A nanobody series against a bacterial large polyvalent protein-associated domain

The starting design was a 125-residue nanobody seated across the helices and strands of a bacterial large polyvalent protein-associated domain-containing protein. All structures and binding changes described here were computed, and none was checked by experiment.

Target sequence: MLTFEKVLEVFGDYLQQDPLYEVITTSHGYTLMAWEPRRNDWYKARYMETPEILMDSLLDTYANFMEDQITDNERDLTEQETDEIKRQCDLLRAKCMSK

Starting nanobody, numbered sequentially along the chain: EVQLVESGGGLVQPGGSLTLSCAASGFTFRRNIMAWYRQAPGKKRELVAGISRSGRIKYMDSVKGRFTISRDNAKNSVYLQMNSLRAEDTAVYYCATIKDPLSSGLISEEDVDLWGQGTLVTVSS

The predicted pose of the binder on its target:
Amino acid sequence: MLTFEKVLEVFGDYLQQDPLYEVITTSHGYTLMAWEPRRNDWYKARYMETPEILMDSLLDTYANFMEDQITDNERDLTEQETDEIKRQCDLLRAKCMSK
Amino acid sequence: EVQLVESGGGLVQPGGSLTLSCAASGFTFRRNIMAWYRQAPGKKRELVAGISRSGRIKYMDSVKGRFTISRDNAKNSVYLQMNSLRAEDTAVYYCATIKDPLSSGLISEEDVDLWGQGTLVTVSS
């Protein structure tokens, strides 16, 4: 059974690198926070009802982060780069689902 | 300009099949969550299917096993293959996009950033 702790362990290195997202605990559980640099403030907080919801959200934020790092926002990904990002996402998902 | 354009709607007999297409322009399609919603007369608009950037798929229970969502990032398009159509599937079908990846785990109508104009599907004898 997937746990929040497992998701946070697997995505821990990524979360330390991406300045746009943070996972916090609240009185209602885990919340994913999104930062807007142009406003110097948080712009969205989303309650993560299950660890599966958090994992799916972080897979997409991770993929966006990797694309931004690779392309420096100056070009599209190549097919090889797209496949590599997908491979890394699949690996992270598999780590979450392992014992 | 930023648009979602649905096509492929029409009249079909019960048990028939139909493929809806949604073509996107003017934004980075690959990063977005794409979804199909439908609204029958006098009813609330409801999520039919969604697909995230990472390929995570969600279907409403009543269409699971009959409908298939897919996306083609090279063509900036999302598709809904509808099989075994029933009269209850009659509705206007809307393509929708959600830019915020925080919604990838749970798709909510409040998070939709852009709607298409809709395409009518009528399932009738």
């Amino acid at each position: 059974m997937l746990t929040f702790e497992k998701v946070l362990e697997v995505f821990g290195d990524y979360l330390q690198q991406d300045p746009l997202y943070e996972v916090i605990t609240t009185s209602h559980g885990y919340t994913l926070m999104a930062w807007e640099p142009r406003r110097n403030d948080w712009y969205k907080a989303r309650y993560m009802e299950t660890p599966e919801i958090l994992m799916d959200s972080l897979l997409d934020t991770y993929a966006n982060f990797m694309e931004d790092q690779i392309t420096d926002n100056e070009r599209d990904l190549t097919e090889q780069e797209t496949d590599e990002i997908k491979r890394q996402c699949d690996l992270l998902r598999a780590k979450c689902m392992s014992k | 300009e930023v648009q979602l354009v649905e096509s492929g709607g029409g009249l079909v007999q019960p048990g028939g099949s139909l493929t809806l297409s949604c073509a996107a322009s003017g934004f980075t399609f690959r990063r977005n969550i794409m979804a199909w919603y439908r609204q029958a007369p006098g009813k609330k608009r409801e999520l039919v299917a969604g697909i995230s950037r990472s390929g995570r798929i969600k279907y409403m229970d009543s269409v699971k096993g009959r409908f298939t969502i897919s996306r083609d990032n090279a063509k900036n398009s999302v598709y809904l293959q509808m099989n075994s159509l029933r009269a209850e599937d009659t509705a206007v079908y809307y393509c929708a996009t959600i830019k915020d990846p925080l919604s990838s785990g749970l798709i909510s109508e409040e998070d939709v950033d852009l709607w298409g104009q809709g395409t009518l599907v009528t399932v009738s004898s």

The binder's Arg30 and Arg31 in CDR1 and Arg53 in CDR2 converged on an acidic helical patch around target Glu67. Nearby, binder Ser54 hydrogen-bonded to target Asp60, and binder Arg56 paired with target Asp56. CDR3 reached over to the strands, where its Leu102 lay against target Tyr21, Leu32 and Ala34, and its Asp100 and Asp111 paired with target Lys44 and Arg46, respectively.

Under Ser104Ala, the first step, predicted affinity moved upward. This CDR3 serine had hydrogen-bonded to target Asp60, whereas alanine simply rested against it. Perhaps the hydroxyl had cost more to strip of water than its bond repaid. The variant became the incumbent, the best design so far and the base for further mutation.

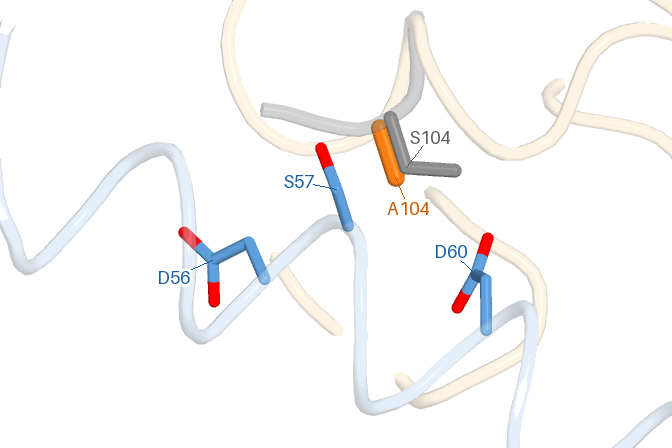
Ser104Ala beside target Asp56, Ser57 and Asp60, with the old side chain gray, the new one orange and target residues blue. Throughout, dashed lines are the polar contacts of just the one model drawn; some don't hold up in repeat predictions, and the text doesn't count them.

In the modelled complex, Arg31His was an affinity-reducing change. Arginine had formed salt bridges with target Glu67 and Asp68 and leaned on Asn64. Histidine, shorter and mostly neutral, touched and hydrogen-bonded to Glu67 alone, apparently a poor substitute for charge pairing.

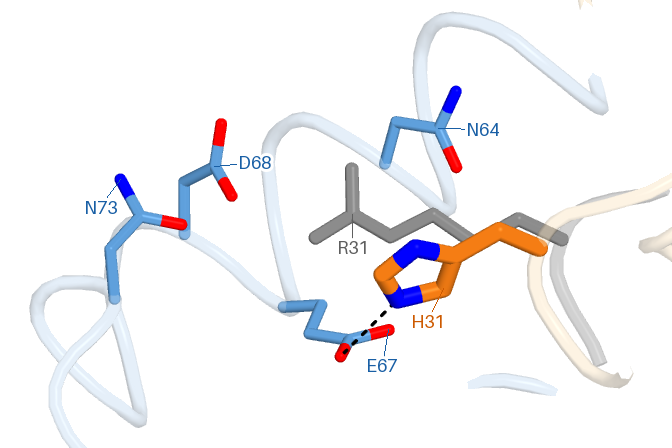
Arg31His with target Asn64, Glu67 and Asp68.

By the model's reckoning, Leu106Ile bound about as well as the incumbent. The isomer preserved this CDR3 position's hydrophobic contact with target Ile53 and also reached Arg46, to no evident advantage. Leucine stayed.

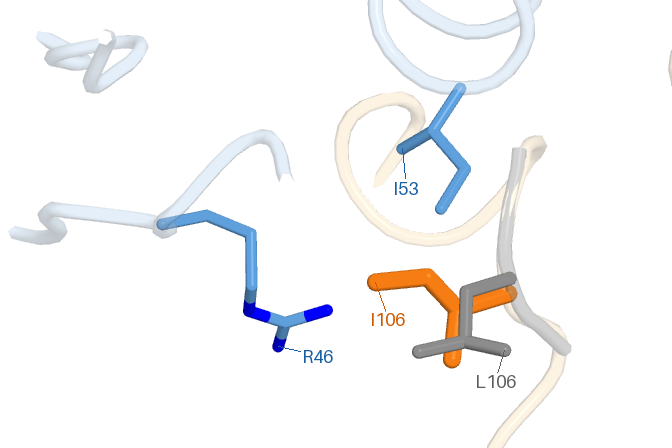
Leu106Ile with target Arg46 and Ile53.

What Asp100Thr did was reduce predicted binding sharply. In the incumbent, the aspartate paired with both target Lys44 and Arg46, which a neutral threonine could not do. The variant could not be placed reliably on the target, so blaming the lost charge is an inference.

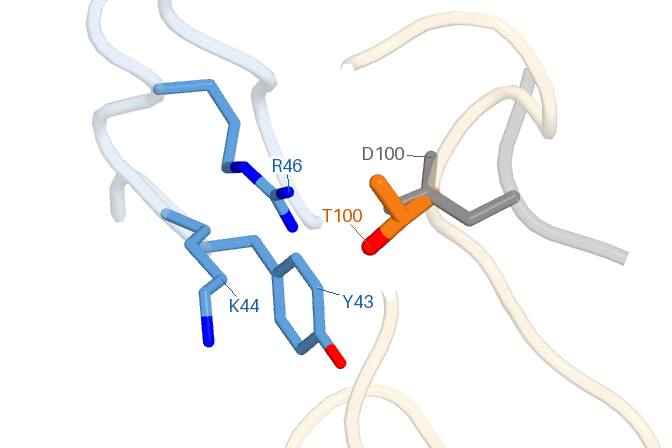
Asp100Thr with target Tyr43, Lys44 and Arg46.

Consider Arg30Asn, which worsened computed binding. The arginine had bridged to target Glu67 and Asp76 while lying against Leu77, and asparagine managed only a hydrogen bond to Glu67. A new salt bridge between binder Asp111 and target Lys44 did not make up the difference.

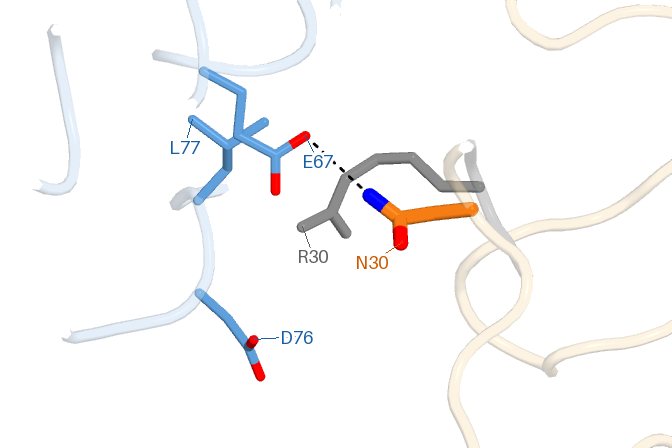
Arg30Asn with target Glu67, Asp76 and Leu77.

Under Gly105Lys, predicted affinity fell steeply. This CDR3 glycine had grazed target Ile53, Asp56 and Ser57, and lysine found no lasting partner. Contacts shifted elsewhere too, with binder Arg53 and Leu102 losing backbone hydrogen bonds to target Asp60 and Ser57, respectively. Probably the long side chain had no room and disturbed the binder's seating.

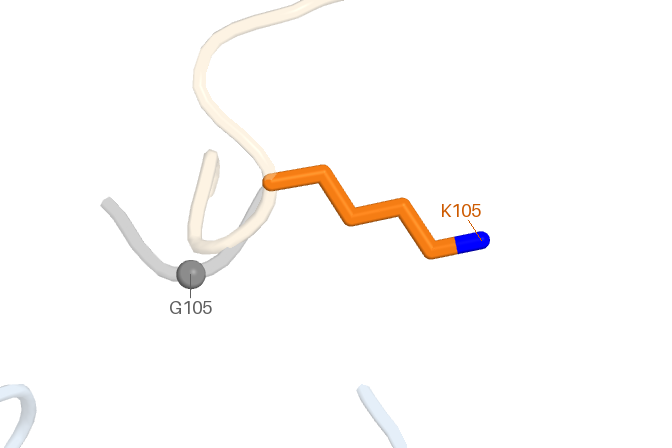
Gly105Lys, with the old binder laid onto the new pose and no target residue near enough to draw.

For the bound nanobody, Arg31Asn was computed to lower affinity. Asparagine only brushed target Asn64 and Glu67, the salt bridges were gone, and neighbouring binder Arg30 came off target Leu77. As with histidine, the position seemed to miss both reach and charge.

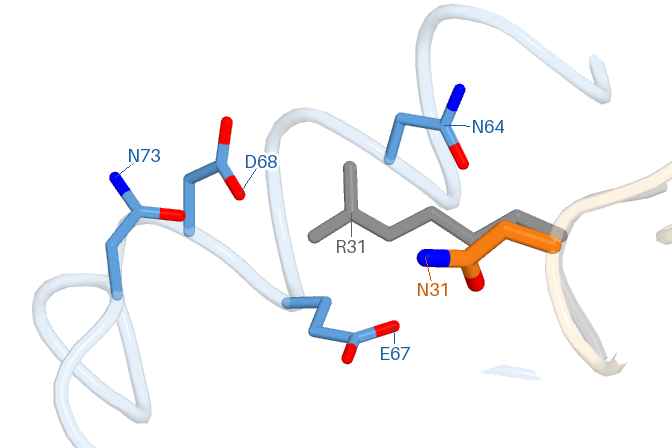
Arg31Asn with target Asn64, Glu67 and Asp68.

The model rated Ala104Leu a far weaker binder than the incumbent and gave it no dependable bound arrangement. Alanine had sat directly against target Asp60, so the likely explanation is a space that could hold serine or alanine but not leucine.

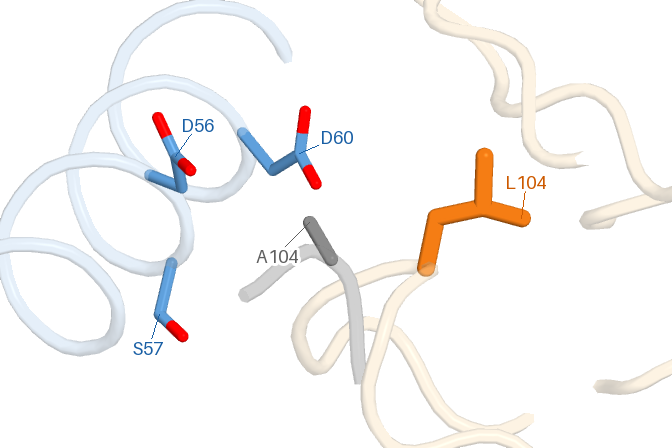
Ala104Leu with target Asp56, Ser57 and Asp60.

What Leu102Glu did was cut predicted binding severely. Leucine had nestled among target Tyr21, Leu32, Ala34, Lys44 and Arg46, and no convincing complex emerged with glutamate. Despite the basic residues nearby, burying a carboxylate in this greasy site was presumably too costly.

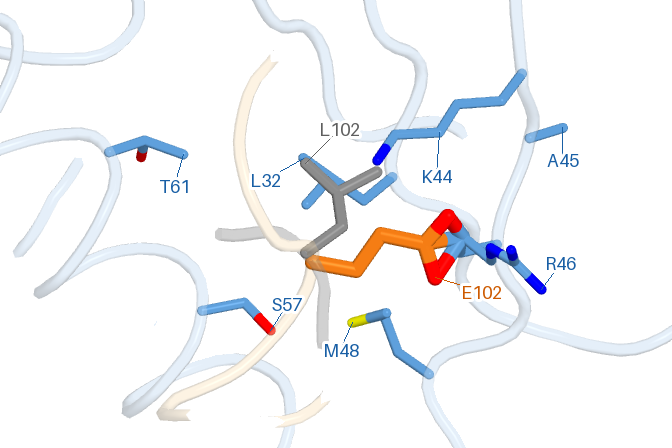
Leu102Glu with target Leu32, Lys44, Arg46 and Ser57.

Take Arg53Trp, which greatly worsened modelled binding. Tryptophan retained contact with target Ala63 and a hydrogen bond to Asn64, and added packing against Leu77 and Ile85. However, it gave up the salt bridge to target Glu67 and the backbone hydrogen bond to Asp60, which seem to have mattered more than extra hydrophobic contact.

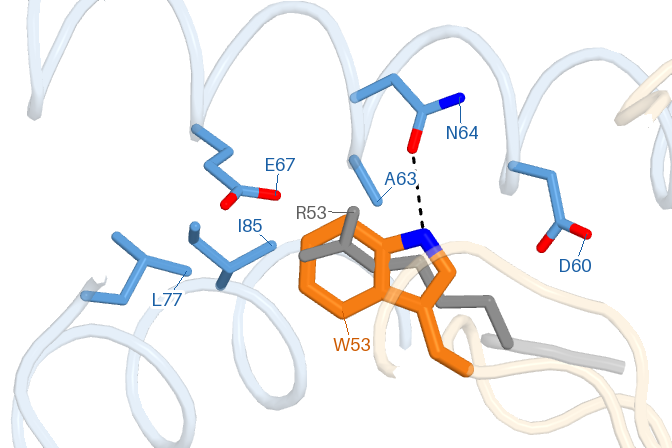
Arg53Trp with target Asp60, Asn64, Glu67, Leu77 and Ile85.

Under Gly55Asp, predicted affinity rose. This CDR2 glycine had no consistent partner, but aspartate formed a salt bridge with target Lys86, and binder Ser54 gained a hydrogen bond to the backbone of target Leu59. An idle position had apparently picked up a complementary charge, and the new incumbent carried Ser104Ala + Gly55Asp.

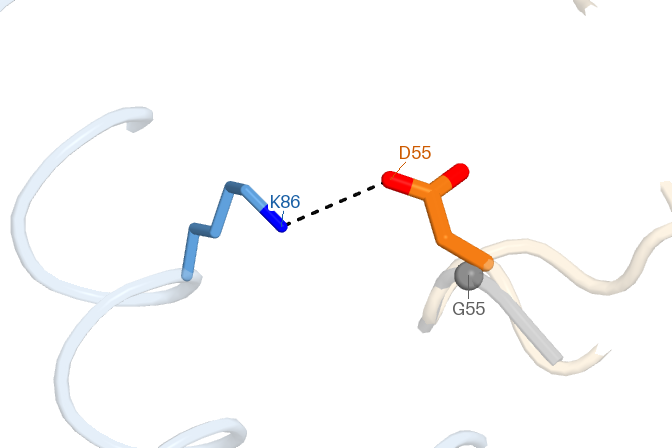
Gly55Asp with target Lys86.

In the computed complex, Leu106Tyr was an affinity-lowering mutation. Tyrosine touched target Ile53 and Arg46, as isoleucine had, but binder Ser54 and Arg56 lost their packing against target Leu59, and binder Lys58 lost a salt bridge to target Asp56. Accommodating the larger ring may have shifted CDR2.

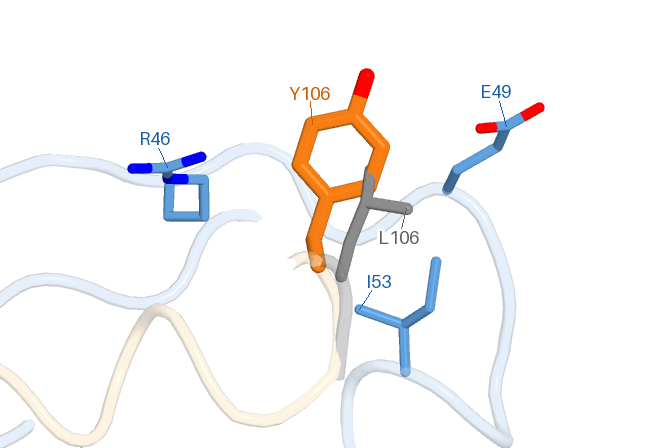
Leu106Tyr with target Arg46, Glu49 and Ile53.

By the model's estimate, Gly105Ala bound more weakly than the incumbent. Glycine's backbone hydrogen bond to target Ser57 gave way to glancing contacts, and CDR2 lost interactions that included the bridge from its Asp55 to target Lys86. Even a methyl group seemed to crowd this spot, though it cost less than lysine had.

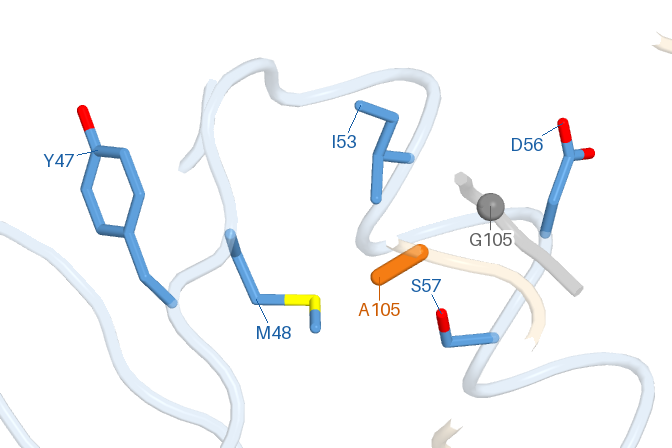
Gly105Ala with target Tyr47, Met48, Ile53 and Ser57.

The effect of Ser103Ile was to reduce expected binding drastically. This CDR3 serine had hydrogen-bonded to target Arg46, and the variant yielded no trustworthy pose. The missing hydroxyl or the added branched bulk could be responsible, and this step did not separate them.

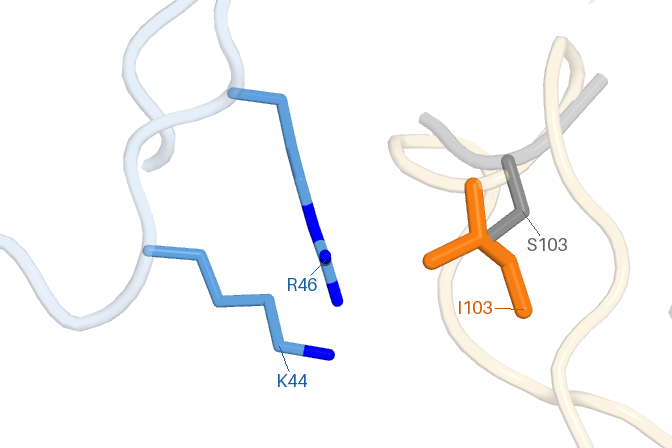
Ser103Ile with target Lys44 and Arg46.

Consider Ser108Arg, which improved predicted binding. Serine had made no stable contact from this CDR3 position, while arginine lay against target Arg46 despite their like charges. Binder Asp100 gained contacts with target Tyr43, and binder Pro101 with target Asn64, but the losses included the bond from binder Ser103 to target Arg46. These mixed contacts do not clearly explain the gain. The mutation joined the incumbent.

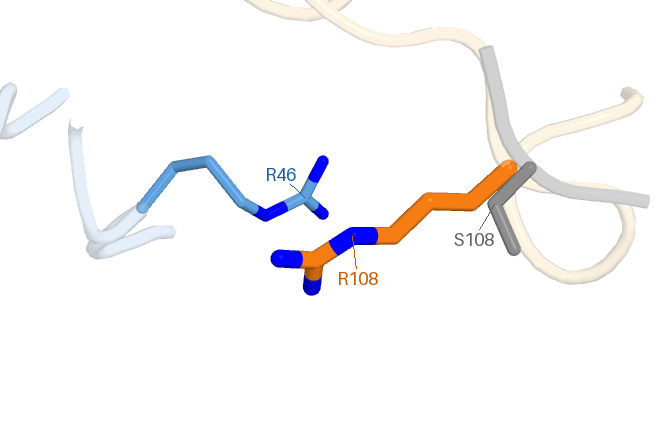
Ser108Arg with target Arg46.

Under Asp111Trp, computed affinity moved downward. Aspartate had paired with target Lys44 and Arg46, whereas tryptophan merely rested on Arg46, and binder Asp100 lost its hold on target Tyr43. The basic strand surface appeared to prefer an acid to an aromatic ring.

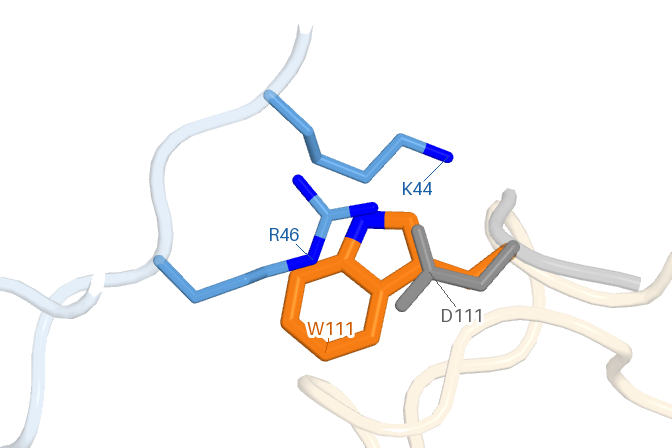
Asp111Trp with target Lys44 and Arg46.

For the modelled complex, Arg31Ile was a strongly affinity-reducing change. Isoleucine kept none of arginine's contacts with target Asn64, Glu67 and Asp68. Binder Arg30 took over the bridge to target Asp68, but CDR2 lost hydrogen bonds to target Leu59 and Asp60. A nonpolar side chain presumably suited this acidic patch even less than histidine or asparagine.

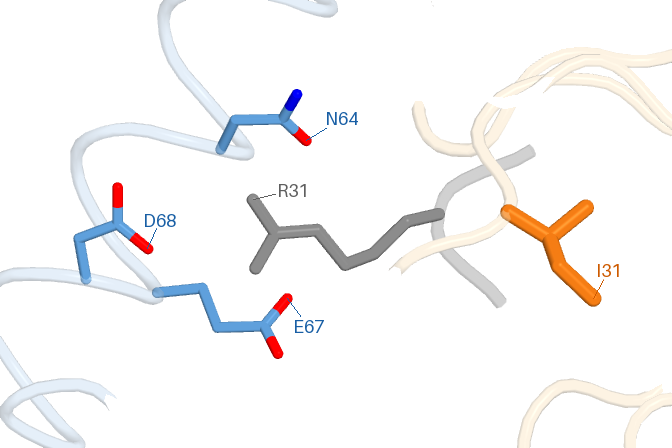
Arg31Ile with target Asn64, Glu67 and Asp68.

The model judged Ser54Asn about as good a binder as the incumbent. Asparagine maintained the hydrogen bonds to target Leu59 and Asp60 and added packing against Leu59 and Cys89, but binder Asp55 lost its bridge to target Lys86. The effects may have cancelled, and serine was retained.

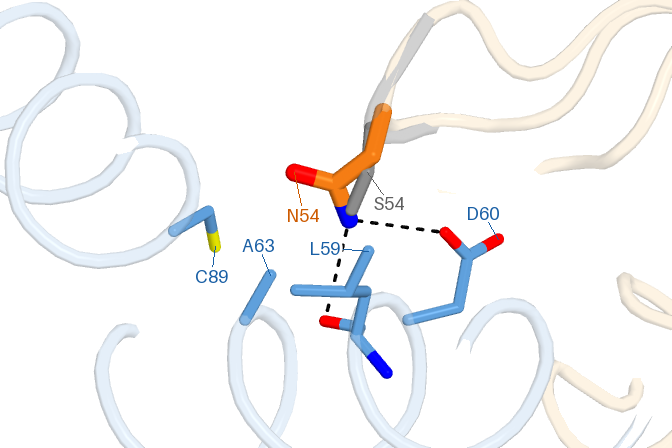
Ser54Asn with target Leu59, Asp60 and Cys89.

What Arg30Leu did was weaken predicted binding. Leucine lost the salt bridge to target Glu67 and, although hydrophobic, also failed to hold Leu77. Together with the asparagine result, this suggested a need for a long, positive side chain.

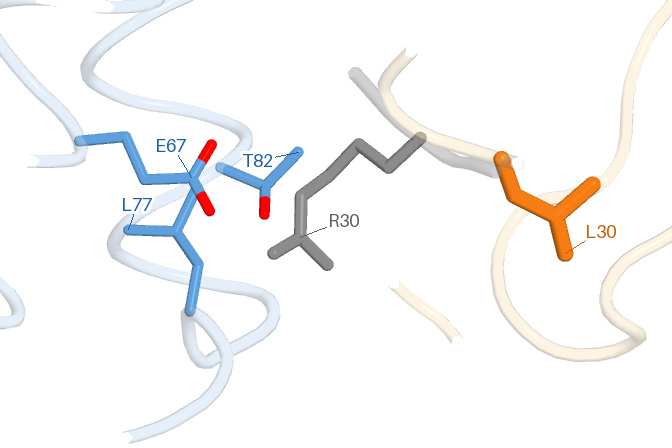
Arg30Leu with target Glu67, Leu77 and Thr82.

The best design overall carried Gly55Asp + Ser104Ala + Ser108Arg. It was predicted to bind far better than the start, with a confidently modelled interface.

Final sequence: EVQLVESGGGLVQPGGSLTLSCAASGFTFRRNIMAWYRQAPGKKRELVAGISRSDRIKYMDSVKGRFTISRDNAKNSVYLQMNSLRAEDTAVYYCATIKDPLSAGLIREEDVDLWGQGTLVTVSS

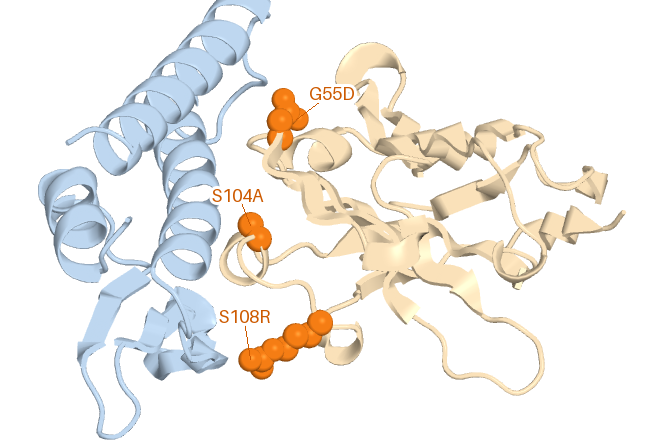
The whole final complex, with the target pale blue, the binder pale orange and the side chains that differ from the start as orange spheres.

The predictions favor a binder that matches both charged regions of this target. Arginines at binder positions 30, 31 and 53 suit the acidic patch around target Glu67, while aspartates at binder positions 100 and 111 suit target Lys44 and Arg46. Another aspartate at binder position 55 reaches target Lys86, and arginine at binder position 108 is favored for less obvious reasons.

They also favor a closely fitted CDR3, with Leu102 in its hydrophobic site, followed by small residues: serine at 103, alanine at 104 and glycine at 105. The binder has some latitude for leucine or isoleucine at 106 and serine or asparagine at 54. The changes to avoid are trading the salt bridges for neutral or hydrophobic side chains, placing an acid at 102, and adding bulk from 103 to 106.